# Substitutions in a minibinder against a SnoaL-like protein

The target was a SnoaL-like domain-containing protein from Betaproteobacteria.

Target sequence: MTISQAGADNWLRNYGKAWEEAAPQRAGELFTEDCRYYETPFSEPEIGRDGVAKYWQAVPDSQSDVVFQHMVLAVQGQTVIAHWSASFTRLPSGNHVRLDGVFVLEFTDAGLCSSLREWWHREETPPK

Starting binder sequence: SEEERILAERERNVKALYAYMDKHKVPEDQRKEIERLVGMSEPKSLVEVLRAFLEAAREGKYEPPKLVRALIADLRALQGYR

Modelled complex:
């Protein structure tokens, strides 16, 4: 089966909402039980829903005022390529963080993500 | 020199961090993770992160377990995580 563009867009919207609302468990629920989450190409992936949720605990722990945006660039079969950006305030420093990146996502027929790979640039500036 | 001042502040901030972790009896797994991340971190960036942490600790703005979790996340960000 092929994931639809609307299905991919909705999944990314839910990903963004989980981040903006600081909800690590809801983020984990977007993934399969055996998913692989590659935050960076150089490290071992986070494994499974619990691995994703545990990694995402950094969001409520050290981030505030999160804004997320995305655009689906391509859908091929169950593979989705998306551009995304985010900004937030890092705590306790108050630094302003901007991220701009690309997701490569693999989906199952149930609409859950089994693999997330991302590449991004980060800009971090001190508070005024 | 500026480099000497950075390294001296690094040493002071790391000692203060370790004293904080002793005082608040930070669990061993978190302490080991912090020590590992501190050892991997570039000195100037580490100084900035620890300065913010120590200021927040002195102000008493956060409960110690919360502040320690934020520190771990911020140190991981120095290593290429978000």
């Amino acid at each position: 089966m092929t994931i639809s563009q609307a299905g991919a867009d909705n999944w990314l919207r839910n990903y963004g909402k989980a981040w903006e609302e600081a909800a690590p468990q809801r983020a984990g629920e977007l993934f399969t039980e055996d998913c692989r989450y590659y935050e960076t190409p150089f490290s071992e992936p986070e494994i499974g829903r619990d691995g994703v949720a545990k990694y995402w605990q950094a969001v409520p722990d050290s981030q505030s005022d999160v804004v997320f945006q995305h655009m689906v660039l391509a859908v091929q079969g169950q593979t989705v390529i998306a551009h995304w950006s985010a900004s937030f305030t890092r705590l306790p420093s108050g630094n302003h963080v901007r991220l701009d990146g690309v997701f490569v996502l693999e989906f199952t027929d149930a609409g859950l993500c089994s693999s997330l790979r991302e590449w991004w640039h980060r800009e971090e500036t001190p508070p005024k | 020199s500026e480099e000497e001042r950075i390294l001296a502040e690094r040493e002071r901030n790391v000692k203060a961090l370790y004293a904080y972790m002793d005082k608040h009896k930070v669990p061993e797994d978190q302490r080991k993770e912090i020590e590992r991340l501190v050892g991997m971190s570039e000195p100037k960036s580490l100084v900035e992160v620890l300065r913010a942490f120590l200021e927040a600790a002195r102000e008493g703005k956060y409960e110690p377990p919360k502040l320690v979790r934020a520190l771990i996340a911020d140190l991981r960000a120095l290593q290429g995580y978000r």

All structures were predicted, and every binding outcome was inferred from them rather than measured.

## 1. L67M and R69Q

In binder helix 4, L67 rested against target P92, and R69 formed a salt bridge with target D61. Predicted binding was much weaker with L67M and R69Q, so the starting design remained the parent sequence. The mutant could not be placed reliably on the target. Losing the charge pair was a plausible cause, although methionine may have contributed.

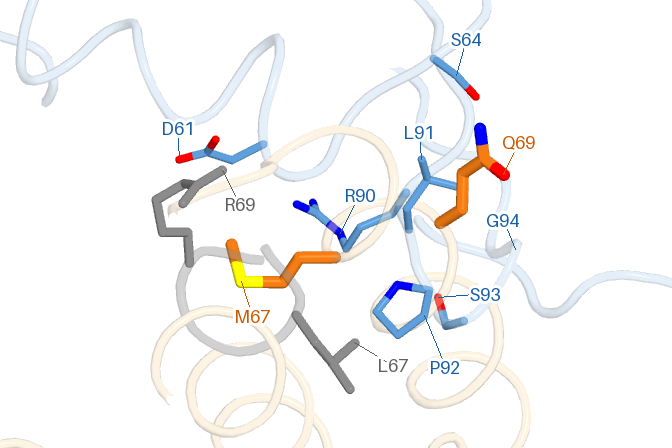
L67M and R69Q, overlaid on the parent pose near target D61 and P92, with old side chains gray, new ones orange and target residues blue. These views use one predicted model apiece and draw its polar contacts as dashes; the text follows the consensus of the predictions, so the two can differ.

## 2. Y62N and L67F

Binder loop residue Y62 and helical L67 both contacted target P92. Predicted affinity fell sharply with Y62N and L67F, and the pair was dropped. No dependable binding geometry emerged. A small polar residue on one side and a rigid ring on the other may have spoiled the nonpolar fit around the proline.

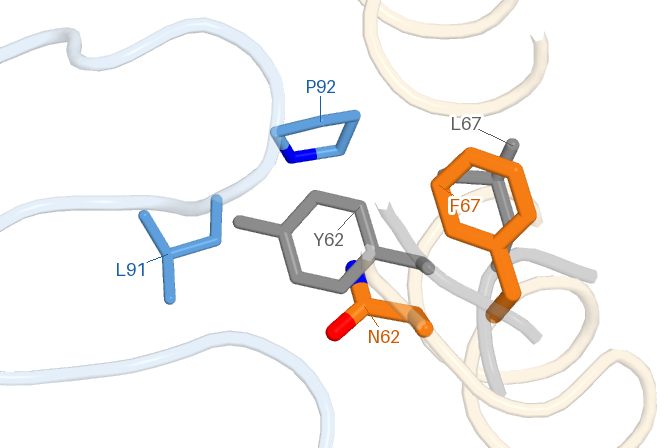
Y62N and L67F beside target L91 and P92.

## 3. R69Y and L78N

R69Y replaced the binder's charged partner for target D61, while L78N replaced a helix 4 leucine that only grazed target R122. The combination was computed to be highly unfavorable and was discarded. Its contacts were uncertain, but tyrosine could not form the salt bridge, and asparagine tends to weaken helices.

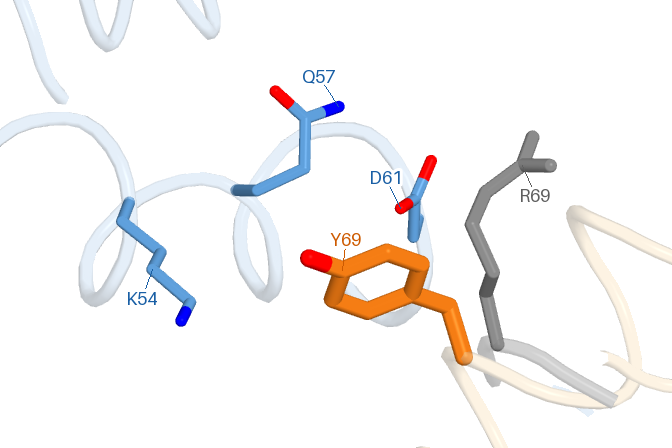
R69Y near target K54, Q57 and D61.

## 4. Y62E, K66L and Y81H

Binder Y62 touched target P92, and K66 hydrogen-bonded to the target backbone at P60 and D61. Y81, in the binder's tail, lay against target E39 and Y55 and hydrogen-bonded to S43 and R122. By the model, the triple mutant was far less likely to bind, and the parent sequence stood. With three sites altered and no trustworthy complex, the cause could not be assigned.

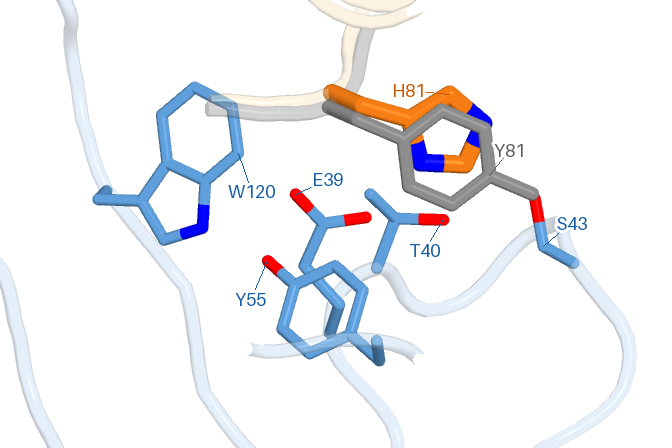
Y81H among target E39, S43 and Y55.

## 5. L67I, R69F and R82K

Binder L67 and R69 contacted target P92 and D61, respectively. The terminal R82 nestled against target W19, L99 and W120, hydrogen-bonded to Y15 and Y37, and formed salt bridges with E39 and E118. Substituting all three was predicted to destabilize the complex severely, and none was kept. The new interface was unresolved. Lysine preserves charge but lacks arginine's flat, multiply hydrogen-bonding head, which may have compounded the loss of R69.

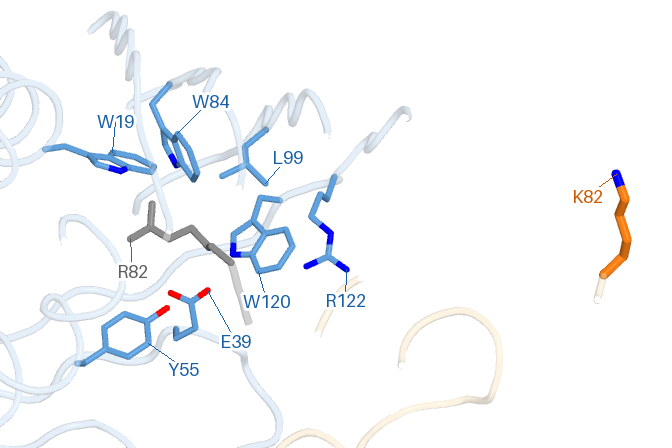
R82K, overlaid on the parent pose, with target W19, E39, L99 and W120.

## 6. R69D and A70K

Binder R69 paired with target D61, and its neighbor A70 sat against target S62. With R69D and A70K, predicted binding was far weaker, leaving the parent sequence in place. The model found no convincing arrangement. Aspartate probably repelled D61, and the adjacent lysine apparently could not compensate.

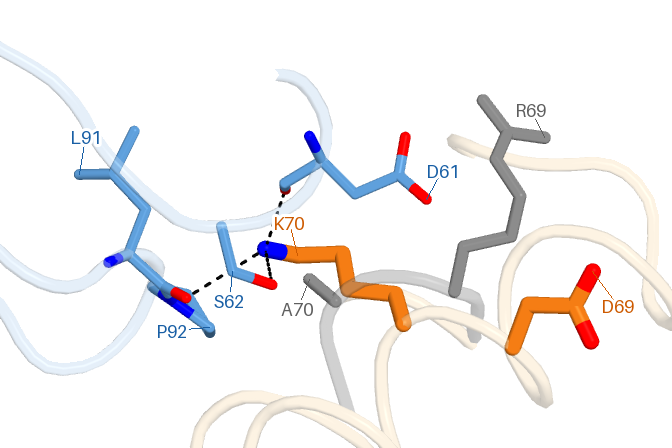
R69D and A70K near target D61, S62, L91 and P92.

## 7. A73V and Y81H

A73, in binder helix 4, touched target A58, while Y81 contacted target E39, S43, Y55 and R122. Predicted affinity rose with A73V and Y81H, and this mutant became the parent sequence.

V73 reached both A58 and S62 of the target. H81 lay against E39 and hydrogen-bonded to it, giving up the tyrosine's other contacts, and binder R82 lost its hydrogen bond to target Y37. Fuller packing by valine, the new bond to the acid, or both could explain the gain. Histidine's acceptance here suggested that Y81H alone had not undone mutant 4.

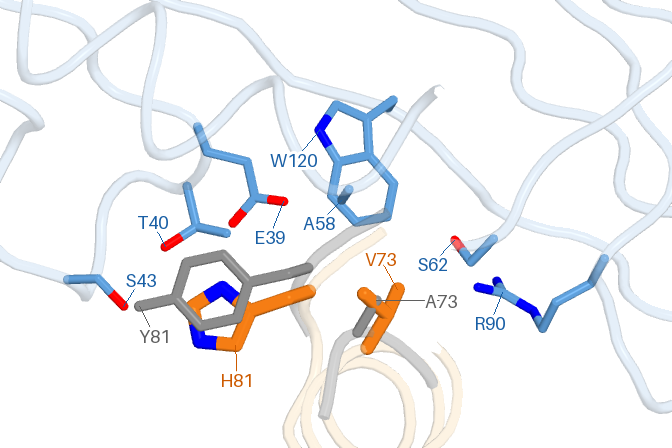
A73V and Y81H with target E39, S43, A58 and S62.

## 8. K66R and H81Y

Binder K66 bonded to the target backbone at P60 and D61, and H81 to target E39. K66R with the reversion H81Y left predicted affinity essentially unchanged, and neither was adopted. R66 kept those backbone bonds and also leaned against D61, while Y81 contacted target E39, T40, S43 and R122. Both substitutions may have been neutral, or their effects may have cancelled.

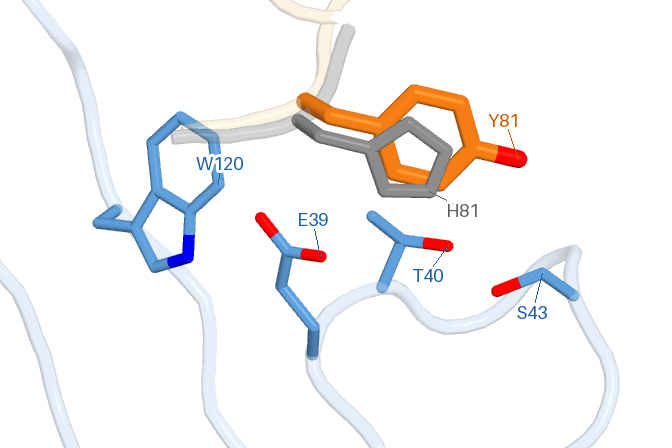
H81Y beside target E39, T40, S43 and W120.

## 9. A56F, A70Q and V73L

A56, in binder helix 3, touched target P92. Binder A70 only brushed target D61, S62, L91 and P92, and V73 fitted against A58 and S62. Enlarging all three was computed to be strongly unfavorable, so the parent sequence was retained. No reliable contacts could be read, but phenylalanine or leucine may have crowded sites where smaller residues already reached the target.

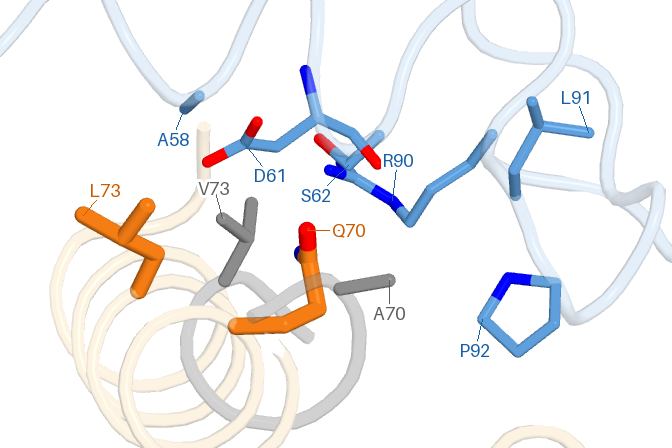
A70Q and V73L near target A58, S62, L91 and P92.

## 10. A52M, R69L and V73Q

A52, in binder helix 3, met target S93, while R69 paired with target D61 and V73 contacted A58 and S62. The mutant was much less likely to bind, by the model, and was set aside. Its position on the target was uncertain. Removing the salt bridge again offered an explanation, though the longer side chains at 52 and 73 could also have interfered.

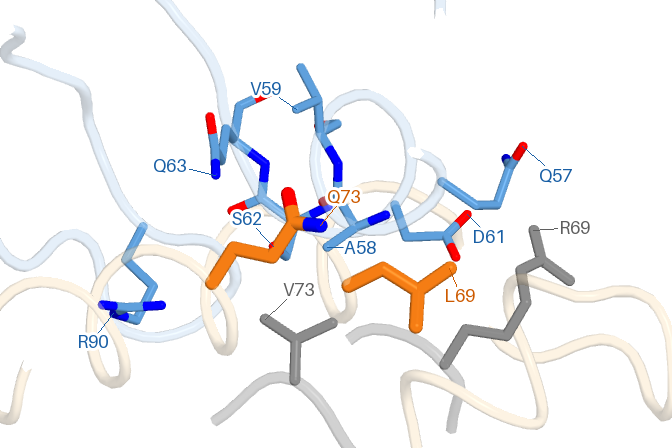
R69L and V73Q, overlaid on the parent pose, near target A58, D61 and S62.

## 11. A52E and A77L

Binder A52 adjoined target S93, and A77, in helix 4, made a backbone hydrogen bond with target R122. Predicted affinity fell steeply with A52E and A77L, and both were rejected. Without a credible complex, the reason remained open: glutamate may have placed charge in a close contact, or leucine may have reached too far toward R122.

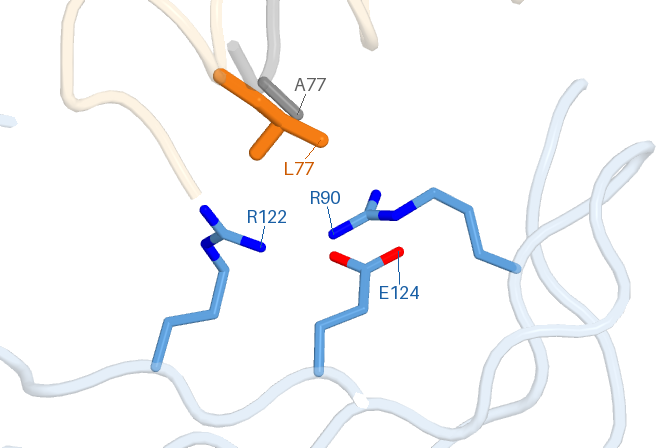
A77L with target R90, R122 and E124.

## 12. R69H and V73A

R69H replaced the binder arginine paired with target D61, and V73A removed the valine touching target A58 and S62. Predicted binding was weaker, and the parent sequence was kept.

H69 contacted target Q57 and D61, with a hydrogen bond in place of the salt bridge, while A73 scarcely reached the target. Binder K66 now rested against D61 but lost its bonds to the target backbone, and R82 gained hydrogen bonds to target Y37 and Y55. A looser hold along helix 4 seemingly outweighed the gains at the tail.

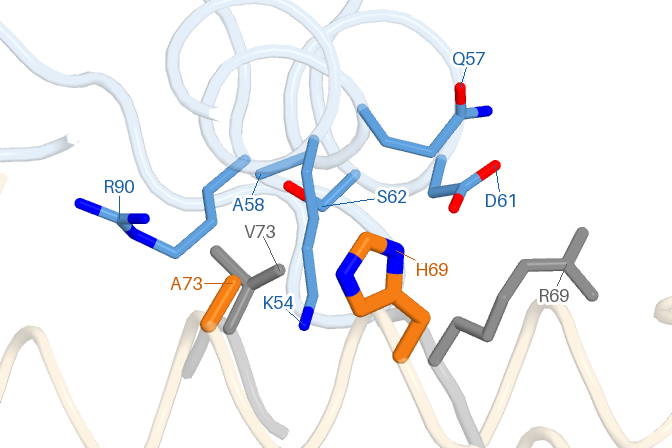
R69H and V73A near target Q57, A58, D61 and S62.

## 13. K66R and A77V

Binder K66 bonded to the backbone of target P60 and D61, and A77 made its backbone bond with target R122. Together, K66R and A77V were predicted to stabilize the complex, and both entered the parent sequence.

R66 lay along D61 and bonded to its backbone, while V77 pressed against R122. The binder lost the V73 contact with target S62, the R82 contact with target W19, and a salt bridge from D74 to target R90. Compact valine may have fitted where leucine had not. K66R had brought no net gain in mutant 8, which hinted at a role for A77V, but neither was tested alone.

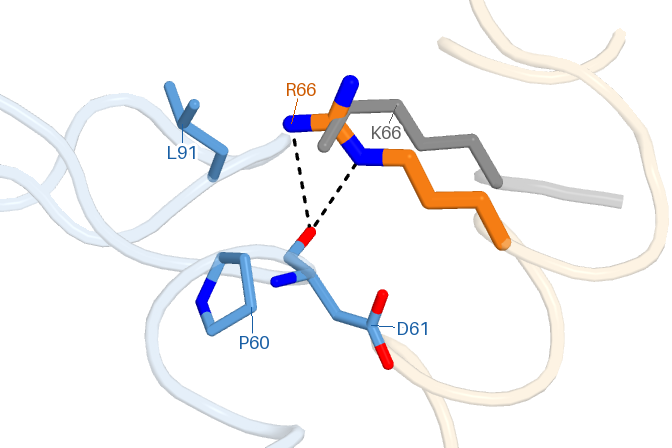
K66R beside target P60, D61 and L91.

## 14. R69Q and H81F

Binder R69 and H81 each engaged a target acid, D61 and E39 respectively. With R69Q and H81F, predicted binding became much weaker, and neither was carried forward. The model settled on no clear interface. Glutamine lacks the charge for a salt bridge and phenylalanine lacks a side-chain hydrogen-bond donor, so both acids plausibly lost their favored partners.

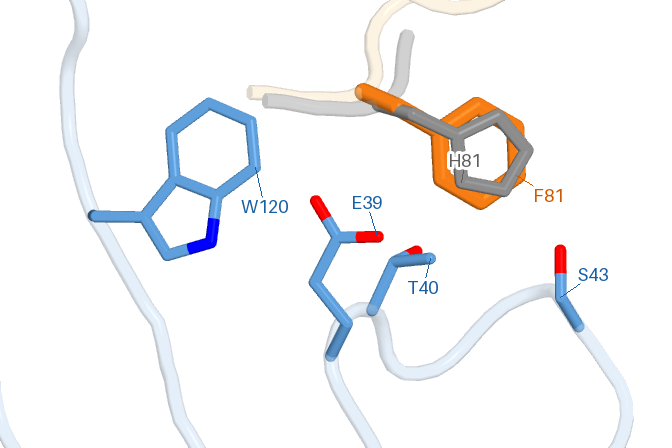
H81F among target E39, T40, S43 and W120.

## 15. R66K and R82H

Binder R66 contacted target D61. R82 lay among target E39, W84, L99 and W120, hydrogen-bonded to Y37 and formed a salt bridge with E118. The two substitutions were computed to be very unfavorable, and the parent sequence stood. The mutant's contacts could not be established. Because earlier parents had tolerated K66, R82H was the likelier cause: histidine is shorter and mostly neutral, and probably could not replace the link to E118.

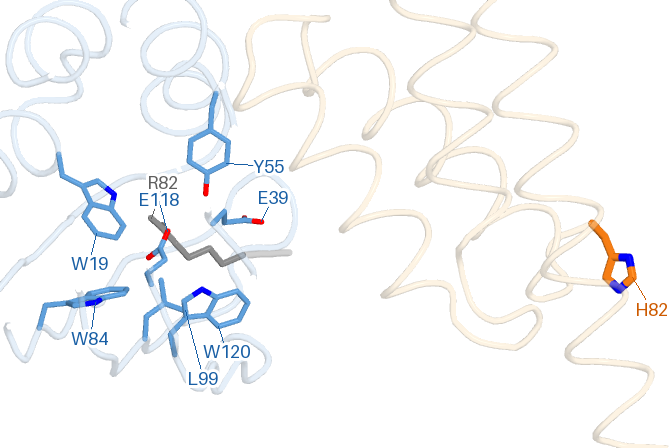
R82H, overlaid on the parent pose, with target E39, W84, L99, E118 and W120.

## 16. E42D, P65E and A70M

Neither binder E42 nor P65, in helix 4, touched the target consistently, and A70 only skimmed target D61, S62, L91 and P92. Predicted affinity rose with E42D, P65E and A70M, and all three were kept.

M70 settled against D61, L91 and P92, while binder L67 lost contact with P92. D42 and E65 still lacked lasting target contacts. Flexible, nonpolar methionine may have suited this patch better than the lysine or glutamine tried earlier, although indirect effects of the other two substitutions could not be excluded.

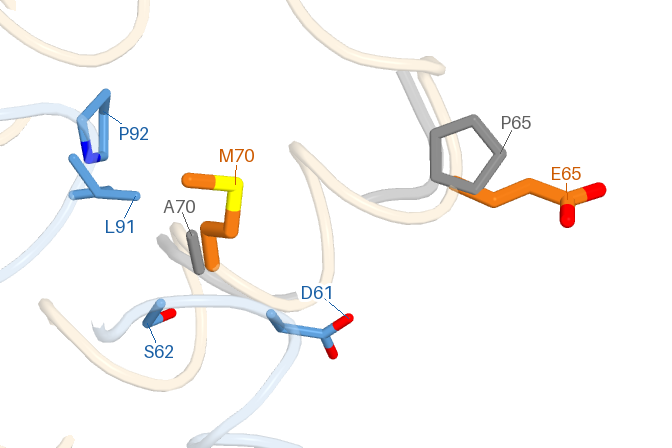
P65E and A70M with target D61, S62, L91 and P92.

## Final design and predicted preferences of the target

Mutant 16 was the best design overall and, by the model, was far more likely to bind than the start. It carried E42D, P65E, K66R, A70M, A73V, A77V and Y81H, and its interface was predicted with confidence.

Final sequence: SEEERILAERERNVKALYAYMDKHKVPEDQRKEIERLVGMSDPKSLVEVLRAFLEAAREGKYEPERLVRMLIVDLRVLQGHR

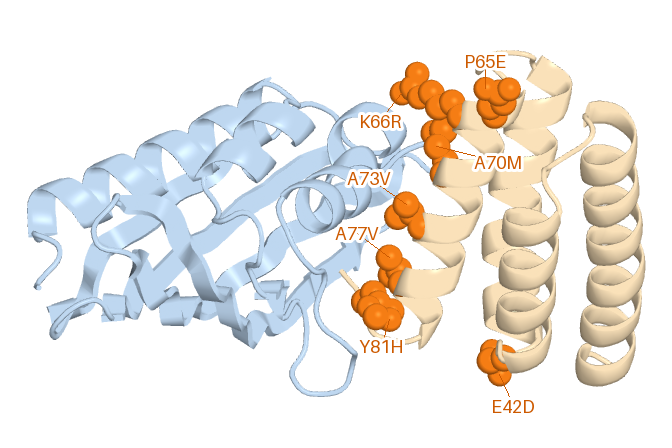
The final complex, with the target pale blue, the binder pale orange and side chains that differ from the start as orange spheres.

The predictions favored arginine at binder position 69, opposite target D61, and at position 82, in the aromatic and acidic pocket around target Y37, E39, E118 and W120. Every mutant lacking either had weaker predicted binding, although each also carried other substitutions. Also favored were a basic residue at 66, bonding to the target backbone at P60 and D61, and a polar ring, histidine or tyrosine, at 81 beside target E39.

Between these polar contacts, the model preferred nonpolar side chains of matched size: methionine at 70 against target L91 and P92, valine at 73 against A58, and valine at 77 against R122. Alanines at binder positions 52 and 56 completed the interface against target S93 and P92. On the evidence of combined substitutions, the changes to avoid were replacing either key arginine, enlarging those alanines, exceeding valine's size at 73 or 77, placing a long polar residue at 70, and altering binder Y62 or L67.